Student: The target is a WYL domain-containing protein from Desmospora: MIDETLRQAIRQEVPVQMIYLDQKGCITQRWVRVQSISRADILVYCLHKRAYRRFKRERVLAAALEDWSFSRCGMTGSTGMIGVD

The starting nanobody, numbered sequentially, is: QVQLQESGGGLVQAGGSLRLSCAAAGRTSSISIMGWFRQAPGKEREFVGTMLLSNGRTYYADSVKGRFIISRDNAKNTVYLQMNSLKPEDTAVYYCAAWMFYIGLGRIEEYWGQGTQVTVSS

This is the structural model for those sequences.
Amino acid sequence: MIDETLRQAIRQEVPVQMIYLDQKGCITQRWVRVQSISRADILVYCLHKRAYRRFKRERVLAAALEDWSFSRCGMTGSTGMIGVD
Amino acid sequence: QVQLQESGGGLVQAGGSLRLSCAAAGRTSSISIMGWFRQAPGKEREFVGTMLLSNGRTYYADSVKGRFIISRDNAKNTVYLQMNSLKPEDTAVYYCAAWMFYIGLGRIEEYWGQGTQVTVSS
Repeated sequence: MIDETLRQAIRQEVPVQMIYLDQKGCITQRWVRVQSISRADILVYCLHKRAYRRFKRERVLAAALEDWSFSRCGMTGSTGMIGVD
Repeated sequence: QVQLQESGGGLVQAGGSLRLSCAAAGRTSSISIMGWFRQAPGKEREFVGTMLLSNGRTYYADSVKGRFIISRDNAKNTVYLQMNSLKPEDTAVYYCAAWMFYIGLGRIEEYWGQGTQVTVSS
């Protein structure tokens, strides 16, 4: 599920909200653009820090895209995002 | 909306063991992570370990790895810290913490217990 979200973010060129556990035990939320996914790491551009960072895949606790199918602005039963099946 | 209650602290000799408990109450089904931190007098609070509740994966500080074990009882919404081979430098107030993250909302909620004293005598 996390890997699917990260790959979808690459394909759609959209930011990801990422929840990450650092080595000091800080649980952080970051907005990132995912550049690549390797076996152990992900390479991202951190939007707030304006810098490239490498994160351990095992320490990514959650990831989310903006999902317009859950919008409250009058969208119910939306056709969803074409191409995200 | 989450309350955390630590218990199990006390005085123990070096080399001994203690088990701390953290019982969660309130909106507990939304808790994503539970963990332990500690603070010795005059020092900053430091990370001890956490557990991701969805799959039971644990993460530990290097200073406690191999000596401390986090476990849980899902039926009681309780997380434990088994502390073995205790050293005087483990003396601290131990805090339980819980985090909820809401996918799609970009929010993290953080809750802390009151702390329980652990004293390790030489």

Tutor: All structures and outcomes here come from a structure prediction model's assessment of the interface, not from measurement.

Student: The first step is I103F, in the binder's CDR3, where isoleucine only grazes target A64. What happens?

Tutor: It ranks better and becomes the incumbent. The pose shifts, and F103 lies against target Q17, I19, A62, A63 and A64. The larger ring probably covers a mostly nonpolar patch that isoleucine hardly reaches.

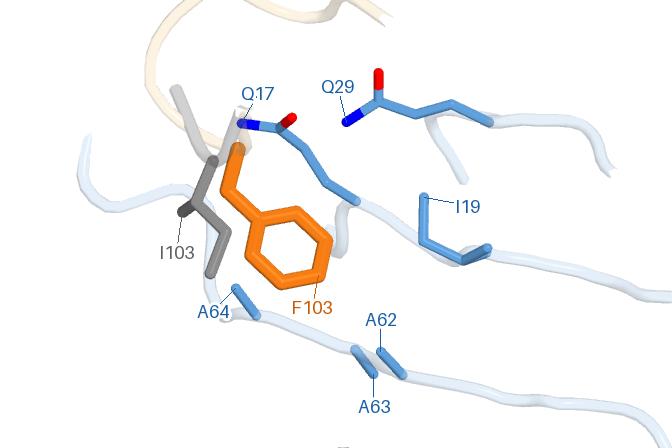
I103F near target Q17, I19 and A62 to A64, with the old side chain gray, the new orange and target residues blue. The close-ups each come from a single predicted structure, whose polar contacts are dashed; some don't hold up in repeat predictions, and the text doesn't count them.

Student: Next come F103D and G106E. F103 covers that patch, and G106, also in CDR3, brushes target Q17 and Q29.

Tutor: The pair ranks far worse, with no reliable pose. Putting a charge on a nonpolar patch is probably costly, though the two edits cannot be separated.

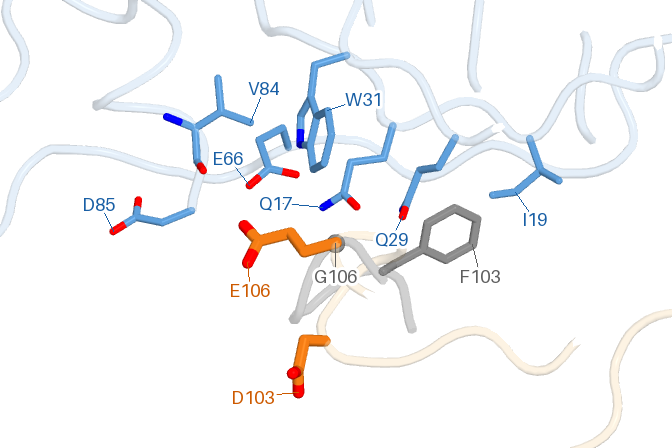
F103D and G106E on the earlier pose, near target Q17, I19, Q29 and W31.

Student: What about F101V? This CDR3 ring rests on target I19 and A62.

Tutor: The modelled interface deteriorates. The binder shifts and V101 keeps only I19, suggesting that valine is too short to span the site.

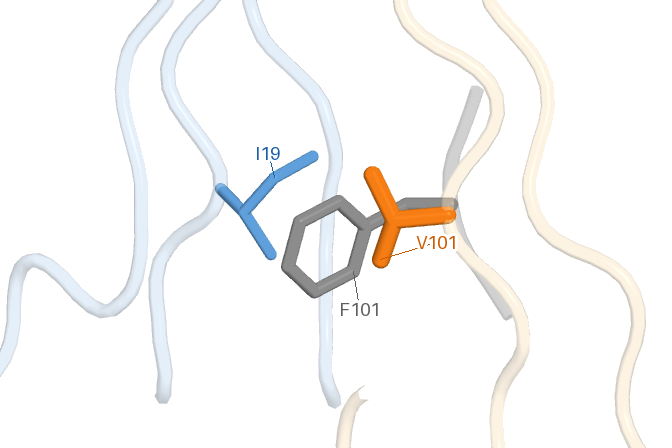
F101V beside target I19.

Student: In CDR2, R57 hydrogen-bonds to the backbone of target E58. How does R57D fare?

Tutor: It is predicted to bind more weakly. D57 finds no lasting contact, the pose moves, and binder Y59 loses its own hydrogen bond to E58. Aspartate is shorter and may be repelled by that glutamate.

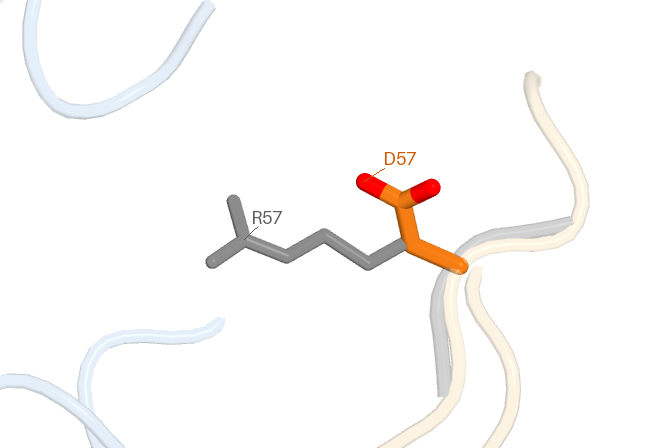
R57D, with no target residue close enough to draw.

Student: And I33V, in CDR1, where isoleucine touches target I27 and L61?

Tutor: This ranks better and is the new incumbent. V33 keeps only I27, but binder F101 now reaches both I27 and L61. Trimming the side chain may give the ring room to settle.

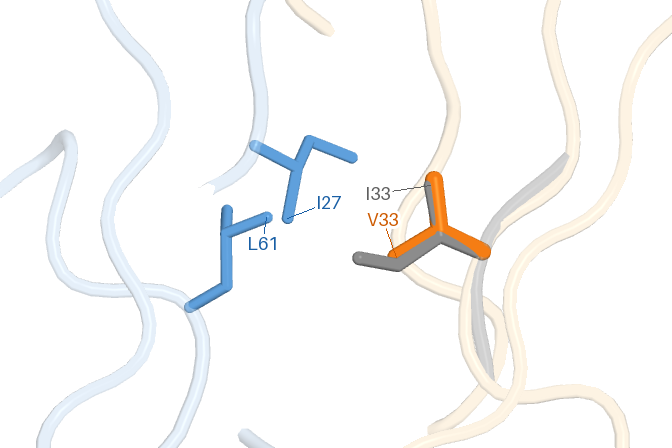
I33V beside target I27 and L61.

Student: Now F103R with G104V. F103 covers its patch and hydrogen-bonds through its backbone to target Q17, which G104 just skims.

Tutor: Together they rank worse. R103 makes only glancing contact with target Q17 and E66, and V104 with Q17 and Q29. Losing the ring's packing is the likely cost, although valine may also constrain the loop.

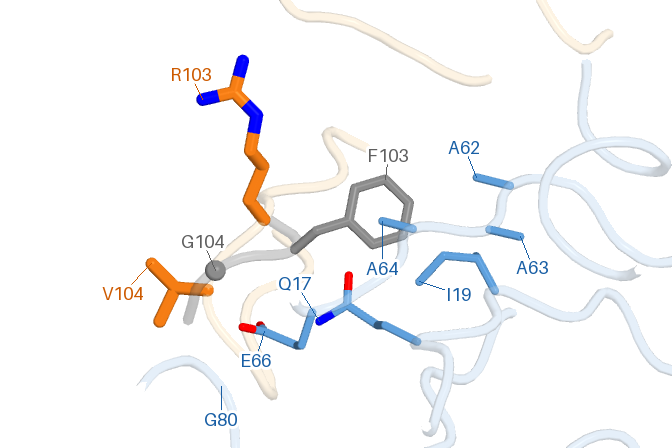
F103R and G104V near target Q17, I19, A62 to A64 and E66.

Student: What does F103H do to the same contacts?

Tutor: Predicted binding is far weaker. The pose changes and H103 lies against target W68 instead. Histidine is aromatic but smaller and more polar, so the patch seems to need a hydrophobic ring.

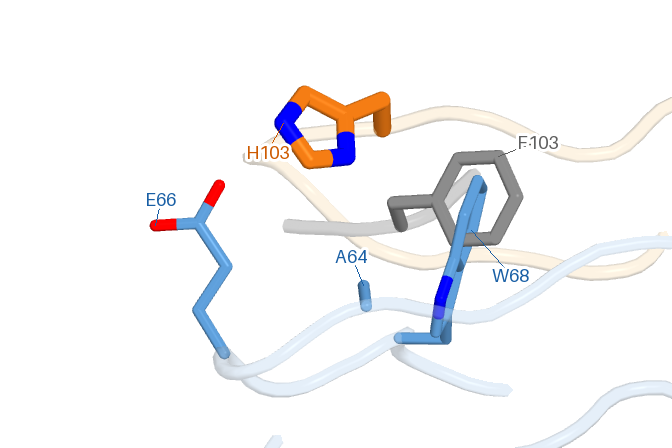
F103H near target A64, E66 and W68.

Student: I108 in CDR3 sits against target I19, I27, T28 and Q29. What comes of I108K?

Tutor: The modelled interface deteriorates sharply. In a shifted pose, K108 makes a backbone hydrogen bond to Q29 but loses the packing, and binder F101 leaves target L61. A charge probably fits poorly beside the target's isoleucines.

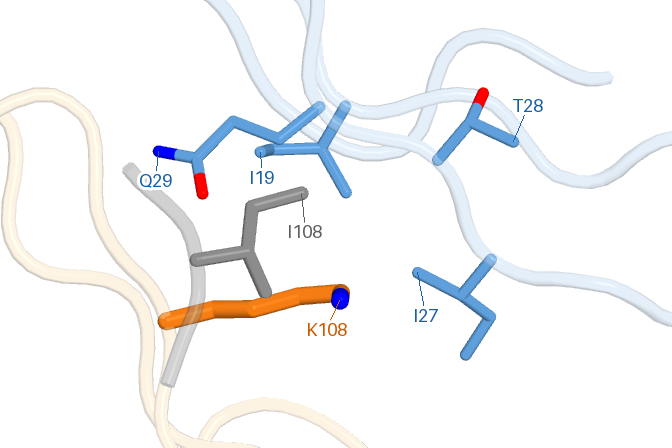
I108K beside target I19, I27, T28 and Q29.

Student: Next are S32N and G106S. S32 in CDR1 has no persistent target contact, and G106 lightly touches target Q17 and Q29.

Tutor: The modelled interface improves, and both edits join the incumbent. N32 still has no regular partner, while S106 hydrogen-bonds to target W31. That bond could help, but this step cannot assign the credit.

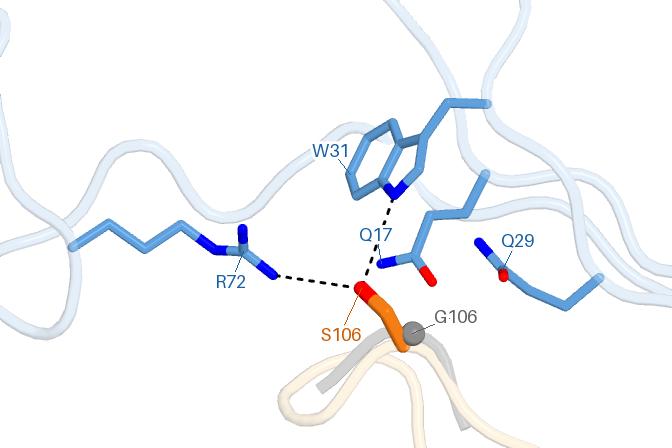
G106S near target Q17, Q29, W31 and R72.

Student: How about W99L? This CDR3 tryptophan leans on target I27.

Tutor: It ranks far worse. L99 still touches I27, but the pose shifts, parting binder F37 from target G25 and binder S106 from target W31. Tryptophan's bulk may hold the loop and framework in position.

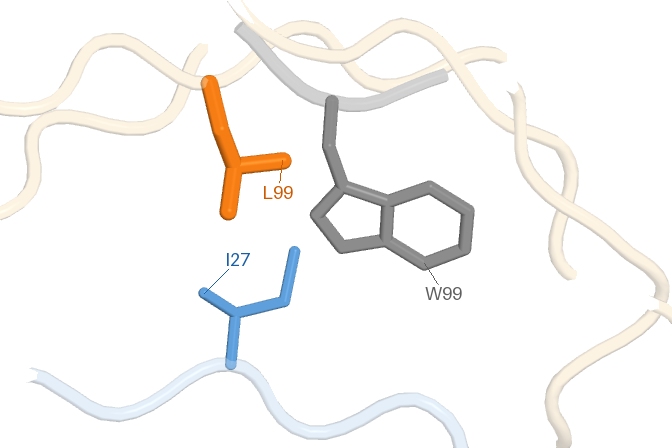
W99L beside target I27.

Student: What of I108V, given isoleucine's contacts with target I19, I27, T28 and Q29?

Tutor: It ranks about the same, so the incumbent stays. V108 retains only I19. Considering the lysine result, nonpolar character seems more important here than reach.

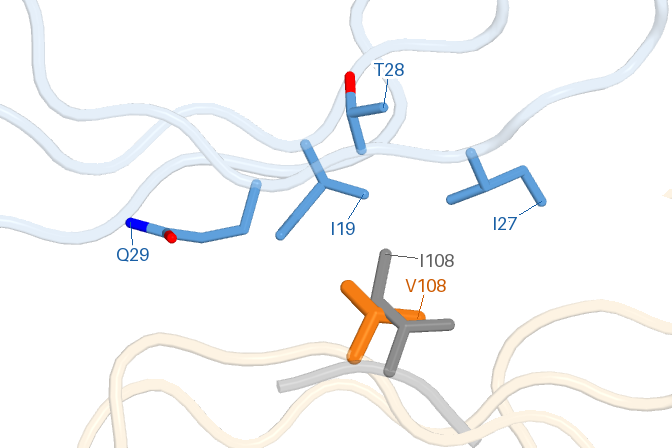
I108V near target I19, I27, T28 and Q29.

Student: Suppose I108V, at that same site, comes with S106G, replacing the serine bonded to target W31?

Tutor: Predicted binding is essentially unchanged, and the incumbent stands. V108 touches I19, and G106 brushes target Q17 and Q29. Since I108V alone is neutral, the W31 bond looks dispensable. That hints at a role for binder N32 in the earlier gain, which its contacts do not explain.

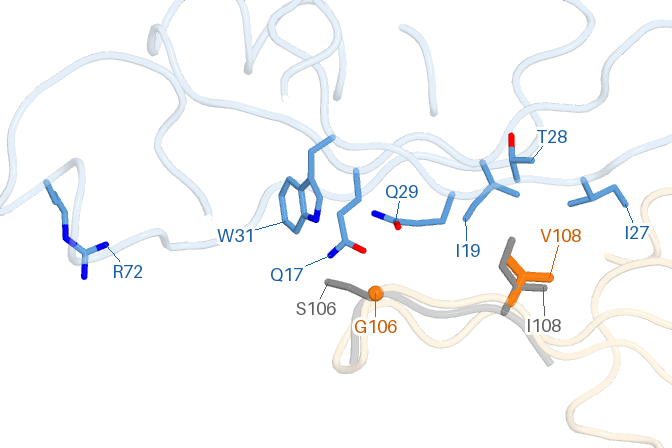
I108V and S106G near target Q17, I19, I27, Q29 and W31.

Student: In the incumbent, F101 contacts target I19, L61 and A62. What about F101A?

Tutor: It ranks far worse, and the model cannot place the binder with confidence. A methyl group presumably leaves this hydrophobic site unfilled.

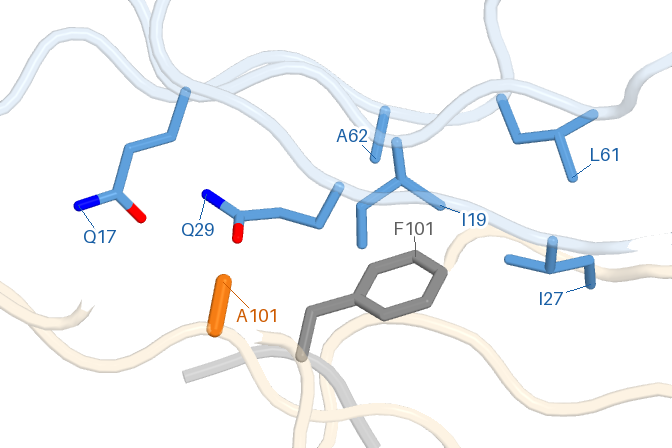
F101A near target I19, I27, L61 and A62.

Student: Then L52M with W99L. L52 in CDR2 rests on target L61, and W99 on target I27.

Tutor: This variant is predicted to bind much more weakly. The pose moves, M52 hardly reaches L61, L99 keeps I27, and binder F103 loses its hydrogen bond to target Q17. W99L alone causes a large drop, so methionine's own effect is unclear.

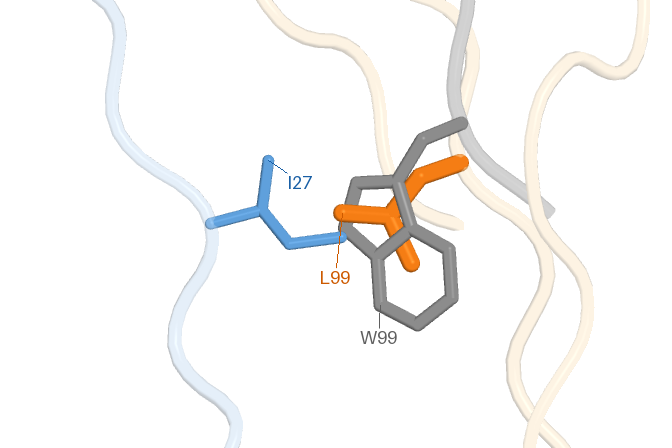
W99L next to target I27.

Student: And F101N with I108R? Both old residues touch target I19, with F101 also on L61 and A62, and I108 on I27, T28 and Q29.

Tutor: The modelled interface deteriorates greatly, leaving no dependable pose. Both edits put polar groups against nonpolar surface, and either might be enough.

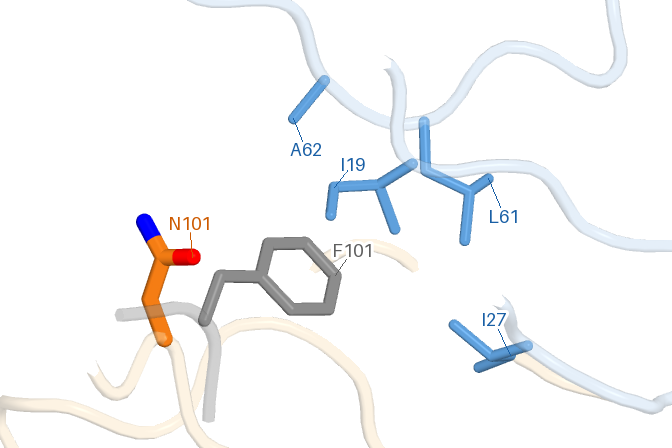
F101N on the earlier pose, near target I19, I27, L61 and A62.

Student: What does F101T do in place of the ring on target I19, L61 and A62?

Tutor: It ranks far worse, with no trustworthy pose. Threonine resembles valine in shape but carries a hydroxyl, so polarity probably compounds the loss of size.

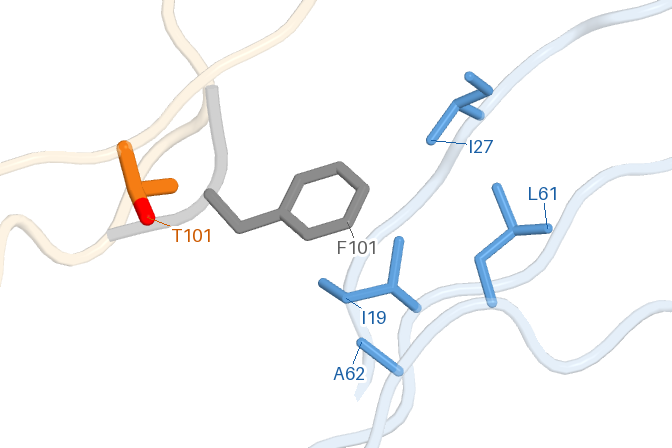
F101T on the earlier pose, near target I19, I27, L61 and A62.

Student: Which design is best overall?

Tutor: The incumbent, carrying S32N, I33V, I103F and G106S, ranks far better than the start and has a confidently predicted interface. Its sequence is: QVQLQESGGGLVQAGGSLRLSCAAAGRTSSINVMGWFRQAPGKEREFVGTMLLSNGRTYYADSVKGRFIISRDNAKNTVYLQMNSLKPEDTAVYYCAAWMFYFGLSRIEEYWGQGTQVTVSS

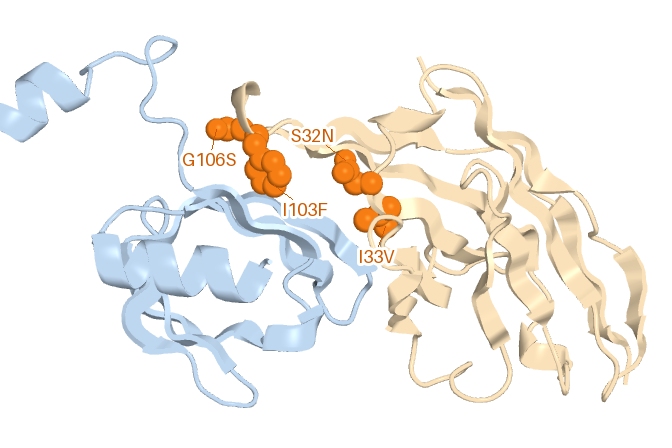
The final complex, with the target pale blue, the binder pale orange and the changed side chains as orange spheres.

Student: So what does this target want from a binder?

Tutor: The predictions favor hydrophobic cover for the target's strands, especially I19, I27 and L61 to A64. CDR3 supplies much of it, with phenylalanines at 101 and 103, tryptophan at 99, and isoleucine or valine at 108. At binder position 33, valine is preferred to isoleucine, while 106 accepts serine or glycine.

In CDR2, arginine is favored over aspartate at 57, and it forms a salt bridge with target E58 in the final model. Binder L52 and Y59 also meet target L61, and framework F37 and F47 meet target G25, though their individual importance is untested.

The predictions argue against shrinking the aromatics at binder positions 99, 101 and 103, putting polar or charged side chains at 101, 103 or 108, and placing an acid at 57, near target E58.